# Reading a nanobody interface, side chain by side chain

The target is a DUF4404 domain-containing protein from Streptomyces. The site is mostly helical, with leucines and alanines lying among charged residues, many of them acidic.

Target sequence: MSNHATNAHLEALREEVRATDSRLTPQERAHLESLLDDLAADRTAADAPGTATSLNHAAERFEVRHPSLAAALRNLGVSLANIGI

Starting nanobody: EVQLVESGGGVVQPGGSLRLSCAASGFTINRYRMEWVRQAPGKGPEWVSSIWVRFDLILYADSVKGRFTISRDNSKNTLYLQMNSLRPEDTALYYCARGVHGSGGGYKGSYDYSSQGTLVTVSS

Computed backbone of the complex, before any changes:
């Protein structure tokens, strides 16, 4: 599917990160930062399953204390998987 | 040859503002986590803010949230730190840095290149 859906999910993630940042524990912040480094890495389509898996795993880590952030991560992960990323 | 050159430091009264710039050469900031770090006299480095430039995703240290704003201009390959409502405890050498992939940002401070630093002094 198009980059429009992925961009919309990325915008939603930006908003949730901004809104959640002050409530993150140091461990949660470290996990989020590591995920963002992985996301920023310029990876080929062959790496796409690893990226989507990482987003799903991260979503699980945040589900209880930060459900909106977890949803944004999961939605981005689905969007990336749909375009083979 | 990777270089980071910062500017904008100086002396300012409490409550004042300064804008720091960090011009990058030898790489494009768009593909990197870029950071601001500060070091107060007699203290270790303190992470201030990170931006994952490609996605415009930003984190701040609790001590500066609401007062400092990290930004960039990709066309000028330049990182900025707008510092408002400055306090005496913000006095430090400020430098920008390029993050190492996979190291995470924030308190770890893992980076492979940094600028020399510009002194910000907040005093009455």
């Amino acid at each position: 599917m198009s980059n429009h859906a992925t961009n919309a999910h990325l915008e939603a993630l930006r908003e949730e990160v901004r809104a959640t940042d002050s409530r993150l524990t140091p461990q949660e912040r470290a996990h989020l930062e590591s995920l963002l480094d992985d996301l920023a890495a310029d990876r080929t389509a062959a790496d796409a399953p690893g990226t989507a898996t990482s987003l799903n795993h991260a979503a699980e880590r945040f589900e209880v204390r930060h459900p909106s952030l977890a949803a944004a991560l999961r939605n981005l992960g689905v969007s990336l998987a749909n375009i083979g990323i | 040859e990777v270089q980071l050159v910062e500017s904008g430091g100086g002396v300012v009264q409490p409550g004042g503002s300064l804008r720091l710039s960090c011009a990058a050469s030898g790489f494009t900031i768009n593909r990197y986590r870029m950071e601001w770090v500060r070091q107060a006299p007699g203290k270790g480095p303190e992470w201030v803010s990170s931006i994952w430039v490609r996605f415009d995703l930003i984190l701040y240290a609790d001590s500066v949230k609401g007062r400092f704003t990290i930004s960039r201009d990709n066309s000028k390959n330049t990182l900025y730190l707008q510092m408002n409502s400055l306090r005496p405890e913000d006095t430090a050498l400020y430098y920008c840095a390029r993050g190492v992939h996979g190291s995470g940002g924030g308190y770890k401070g893992s980076y492979d290149y940094s600028s020399q630093g510009t002194l910000v002094t907040v005093s009455s």

Numbering runs sequentially along each chain, with no antibody scheme. At the start, the binder's Trp52, Phe55 and Leu57 cover a patch formed by target Leu10, Leu36, Leu39 and Ala40. Binder Arg31, Arg33 and Lys65 pair with target Asp42, Asp37 and Asp21, respectively.

All structures and outcomes here are computed predictions, not measurements. Each mutant is built on the running best, initially the starting nanobody.

## 1. What does F55N do?

F55N underperforms the start by a wide margin in silico. Binder Phe55 rests against target Leu10, Leu39 and Ala40, and its backbone hydrogen-bonds to Arg14. Asparagine yields no reliable pose, probably because a small polar amide cannot cover this greasy patch.

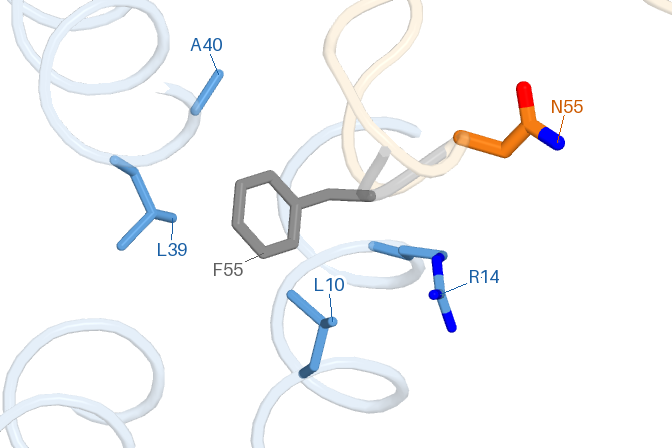
F55N overlaid on the earlier pose, with the old side chain gray, the new one orange, and target Leu10, Arg14, Leu39 and Ala40 blue. The close-ups each come from a single predicted structure, whose polar contacts are dashed; the text follows the consensus of the predictions, so the two can differ.

## 2. How do W52F, H101Y and G105Y fare together?

This mutant falls far behind. Beforehand, binder Trp52 lies against target Glu33 and Leu36, both it and His101 hydrogen-bond to target Asp37, and Gly105 hardly participates. Afterward, the binder cannot be placed confidently. Phenylalanine lacks tryptophan's ring NH, a plausible cost, but no change is isolated.

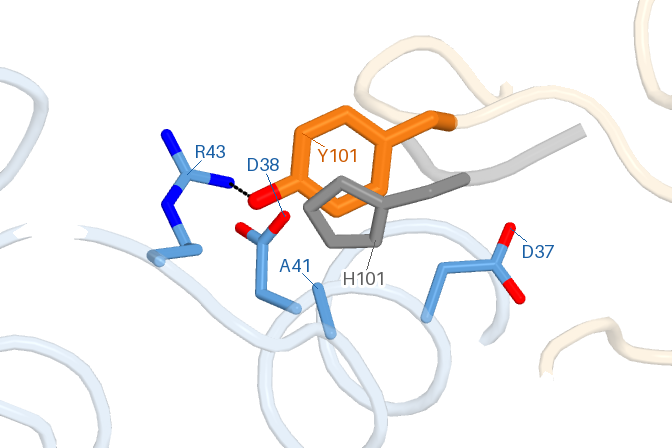
H101Y with target Asp37, Asp38, Ala41 and Arg43.

## 3. Does S103Y make a difference?

S103Y ties with the start. Binder Ser103's backbone hydrogen bond to target Asp37 disappears, and tyrosine finds no lasting partner. A new backbone bond from binder Tyr60 to target Asp21 may compensate.

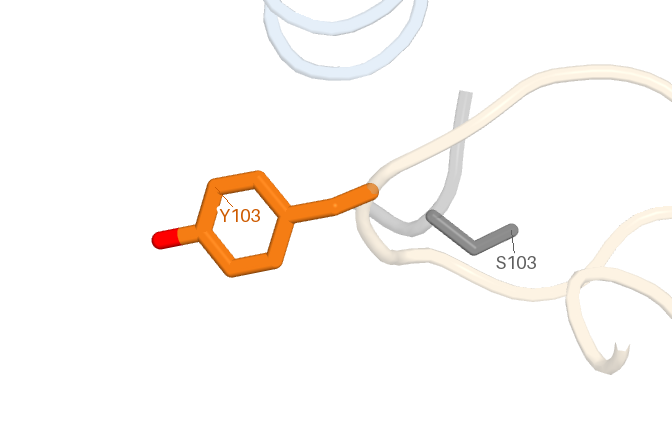
S103Y, with the old binder overlaid on the new pose.

## 4. What happens when R31D reverses a charge?

R31D leaves performance about level. Binder Arg31's salt bridge to target Asp42 gives way to a glancing contact with Ala40. Binder Leu57 and Leu59 pick up target Val17 and Arg29, respectively, perhaps offsetting the loss.

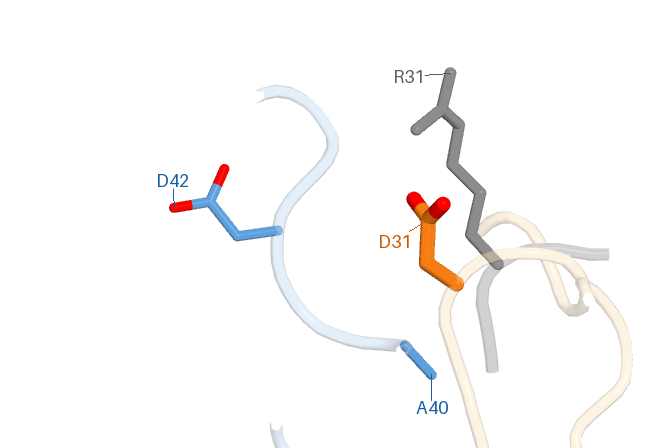
R31D beside target Ala40 and Asp42.

## 5. What comes of D56S?

D56S is another draw, so the start remains the running best. Binder Asp56 only grazes target Arg14, whereas serine settles against it and adds a backbone hydrogen bond. The closer contact brings no evident advantage.

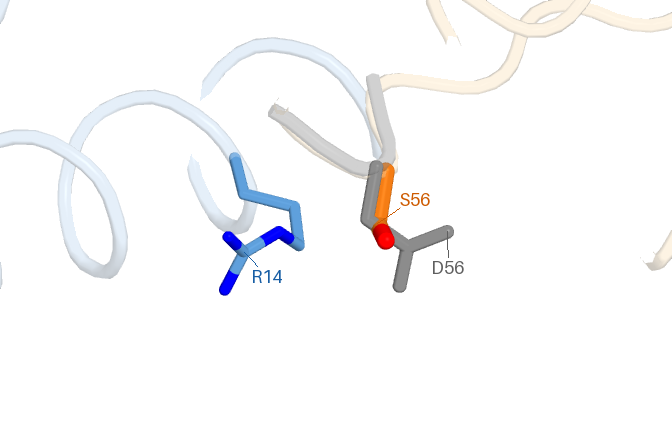
D56S next to target Arg14.

## 6. Does K108R matter?

K108R outperforms the start in silico and becomes the running best. Binder Lys108 has no stable partner, but arginine forms a salt bridge with target Glu33, despite the target's positive Arg29 nearby. Its broad guanidinium group may reach the acid more readily.

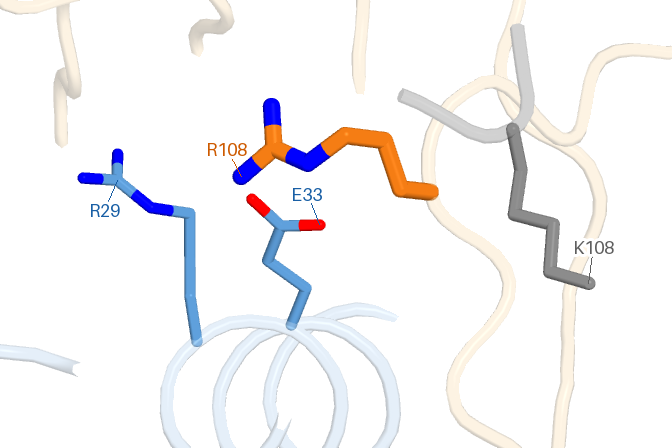
K108R with target Arg29 and Glu33.

## 7. How does V100H compare?

V100H roughly matches the running best and is not kept. Either side chain merely brushes target Asp37. Binder Lys65 loses its salt bridge to target Asp21 at no apparent cost.

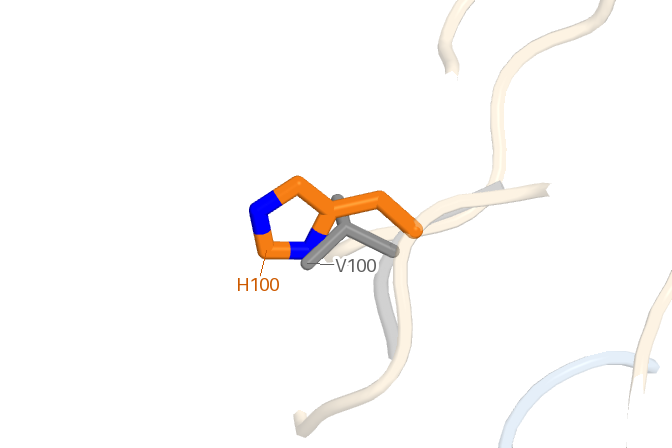
A close view of V100H.

## 8. What do R31M, D56Q and S103Y do together?

The trio underperforms. Binder Arg31, now only skimming the target, becomes a methionine that meets target Ala41 and shares a backbone hydrogen bond with it. Binder position 56 still grazes target Arg14, while 103 loses a faint touch on target Ser34. These contacts do not explain the decline.

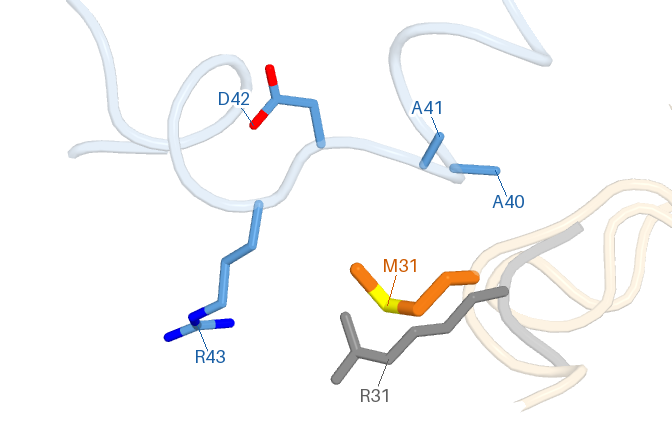
R31M near target Ala40, Ala41, Asp42 and Arg43.

## 9. What is the effect of R33N?

R33N underperforms severely. Binder Arg33 forms a salt bridge with target Asp37, and the shorter, neutral asparagine leaves no dependable pose. That charge pair probably anchors the interface.

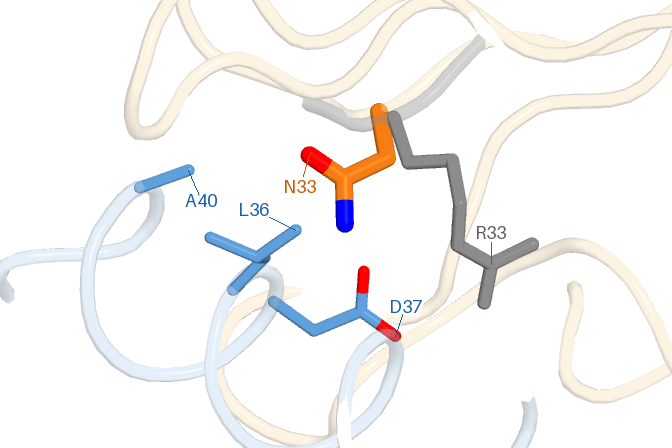
R33N overlaid on the earlier pose, with target Leu36, Asp37 and Ala40.

## 10. How does G102P play out?

G102P makes little difference and is set aside. Binder Gly102 lightly touches target Ser34, Asp37 and Asp38, while proline holds no steady contact. Those touches seem dispensable.

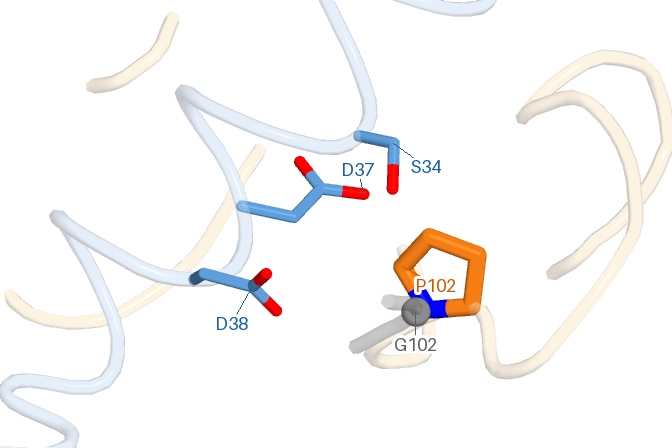
G102P with target Ser34, Asp37 and Asp38.

## 11. Where does H101S land?

H101S outperforms the running best and is carried forward with K108R. Binder His101 leans on target Ala41 and Arg43 and hydrogen-bonds to the latter. Serine keeps only the hydrogen bond. A smaller polar group may let the loop sit more comfortably, though the contacts alone do not explain the gain.

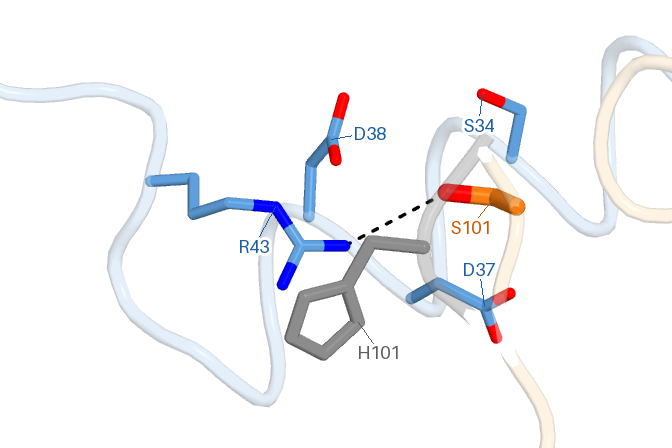
H101S, with the old binder overlaid on the new pose, near target Ser34, Asp37, Asp38 and Arg43.

## 12. What follows from R31I, R54A and S101T?

Performance drops steeply, and the pose shifts. In the running best, binder Arg31 and Arg54 both pair with target Asp42 and hydrogen-bond to nearby backbone, while binder Ser101 bonds to target Arg43. Now Ile31 meets target Thr44, and Ala54 and Thr101 have no steady partners. Removing both positive charges may be costly, but the changes cannot be separated.

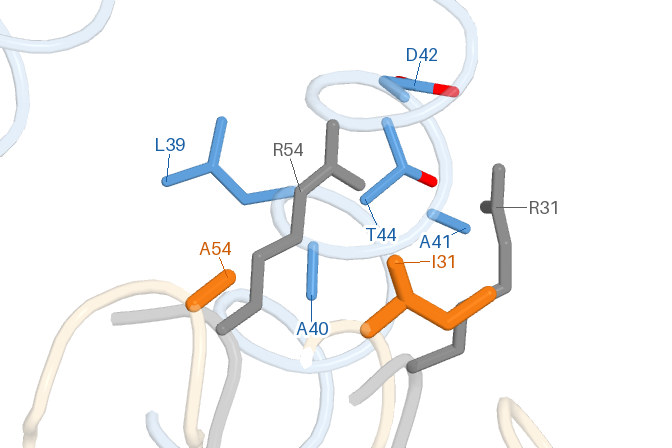
R54A and R31I with target Leu39, Ala40, Ala41, Asp42 and Thr44.

## 13. What does R31N do?

R31N underperforms in silico. Binder Arg31's salt bridge to target Asp42 and hydrogen bond to the Ala41 backbone fade to light touches. Binder Arg54 also loses its bond to target Leu39's backbone. A looser hold on this end of the site is the likely cause.

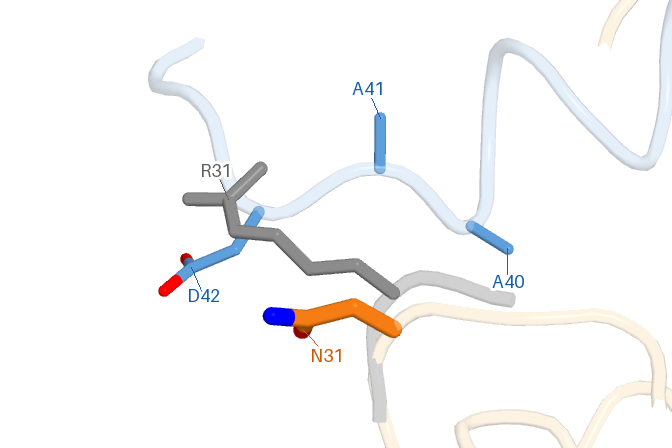
R31N beside target Ala40, Ala41 and Asp42.

## 14. How does F55G fare?

F55G trails far behind, with no trustworthy pose. Glycine offers no side chain to replace binder Phe55 against target Leu10, Leu39 and Ala40. As with asparagine, lost hydrophobic cover is the probable reason.

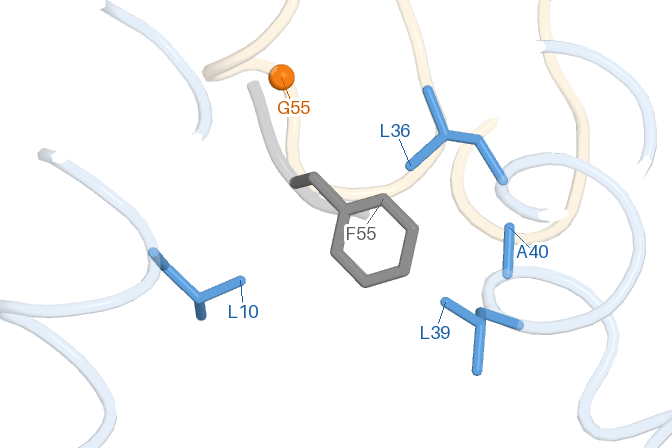
F55G overlaid on the earlier pose, with target Leu10, Leu36, Leu39 and Ala40.

## 15. What about R108H?

R108H underperforms the running best. Binder Arg108 by now forms salt bridges with target Asp21 and Glu33 and lies along Arg29. Histidine, shorter and mostly neutral, sustains none of this. Since lysine also lacks steady contact, arginine's shape may matter alongside its charge.

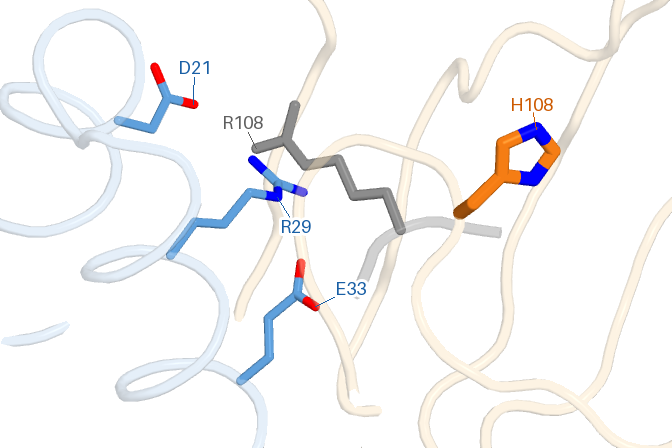
R108H with target Asp21, Arg29 and Glu33.

## 16. How do R31N, F55L and G105L combine?

Together they outperform the running best, and all three are kept. Binder Leu55 retains phenylalanine's contacts and adds target Leu36, while binder Trp52 gains target Ala40. Asn31 rests on target Asp42 without a salt bridge, and Leu105, like the glycine before it, barely reaches the target. A branched side chain at 55 may fit the patch better. R31N alone underperforms, but neither leucine is tested separately, so the credit stays unassigned.

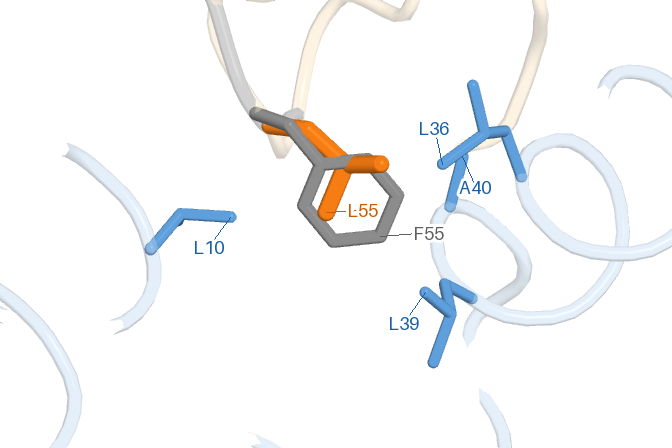
F55L among target Leu10, Leu36, Leu39 and Ala40.

## 17. What happens with W52I, L55Q and I58W?

This mutant underperforms heavily, and its placement is uncertain. Binder Trp52 and Leu55 cover the hydrophobic patch, whereas Ile58 just grazes target Arg18. Isoleucine cannot supply tryptophan's hydrogen bond to target Asp37, glutamine is polar, and Trp58 adds bulk. Any of these could contribute.

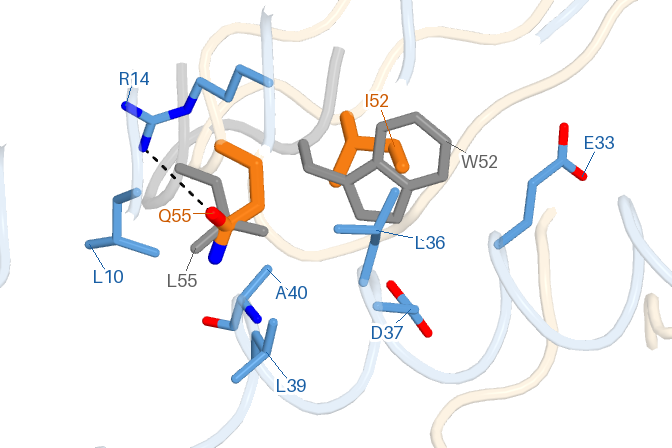
L55Q and W52I with target Leu10, Arg14, Glu33, Leu36, Asp37, Leu39 and Ala40.

## 18. Does V100I shift anything?

V100I comes out about even and is not adopted. Like valine and histidine, isoleucine only skims target Asp37, suggesting a tolerant position at the rim.

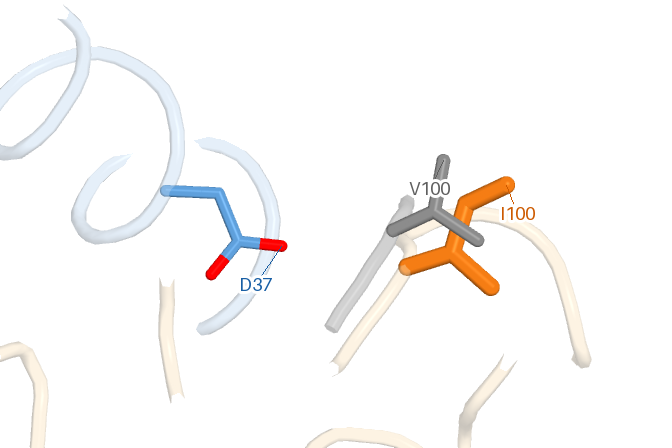
V100I near target Asp37.

## 19. How do N31D, D56S and I58F compare?

The combination underperforms. Binder position 31 trades packing against target Asp42 for a faint touch on Ala41. Ser56 contacts target Arg14 without the backbone hydrogen bond Asp56 now makes, and position 58 still grazes target Arg18. Binder Glu35 also ends up near target Glu33. Repulsion between acids may contribute, although aspartate at 31 is tolerated in mutant 4.

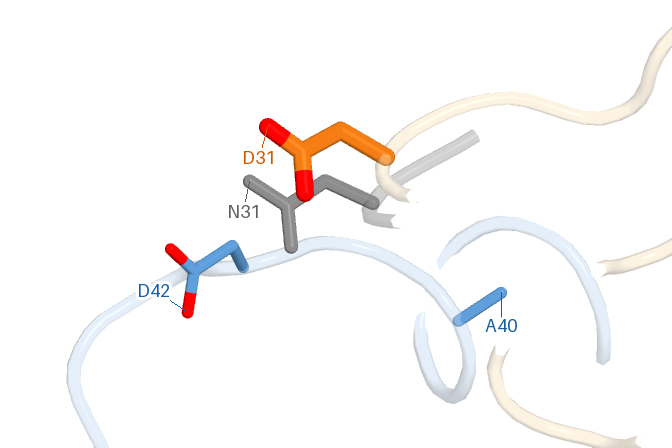
N31D beside target Ala40 and Asp42.

## The resulting design

Mutant 16 is the overall best, carrying R31N, F55L, H101S, G105L and K108R. It far outperforms the start in silico, with a confidently predicted interface.

Final sequence: EVQLVESGGGVVQPGGSLRLSCAASGFTINNYRMEWVRQAPGKGPEWVSSIWVRLDLILYADSVKGRFTISRDNSKNTLYLQMNSLRPEDTALYYCARGVSGSGLGYRGSYDYSSQGTLVTVSS

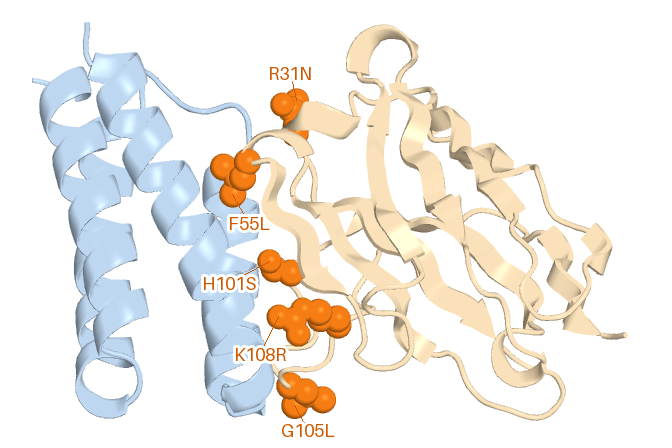
The whole final complex, with the target pale blue, the binder pale orange and side chains that differ from the start as orange spheres.

## What this target wants from a binder

The predictions favor hydrophobic cover over target Leu10, Leu36, Leu39 and Ala40. The binder supplies it with Trp52, Leu57 and a sizeable nonpolar residue at 55, leucine in the best design.

Around that core, they favor positive and polar partners for the target's acids. Binder Arg33 pairs with target Asp37, which also accepts hydrogen bonds from binder Trp52 and the small Ser101. Binder Arg54 pairs with target Asp42, and binder Arg108 with target Asp21. Binder positions 100, 102 and 103 tolerate the single changes tried, while the preference at 31 depends on context.

The predictions argue against glycine or a polar amide at 55, against shorter, neutral replacements for Arg33 or Arg108 and, less certainly because the changes come in groups, against giving up Trp52 or Arg54.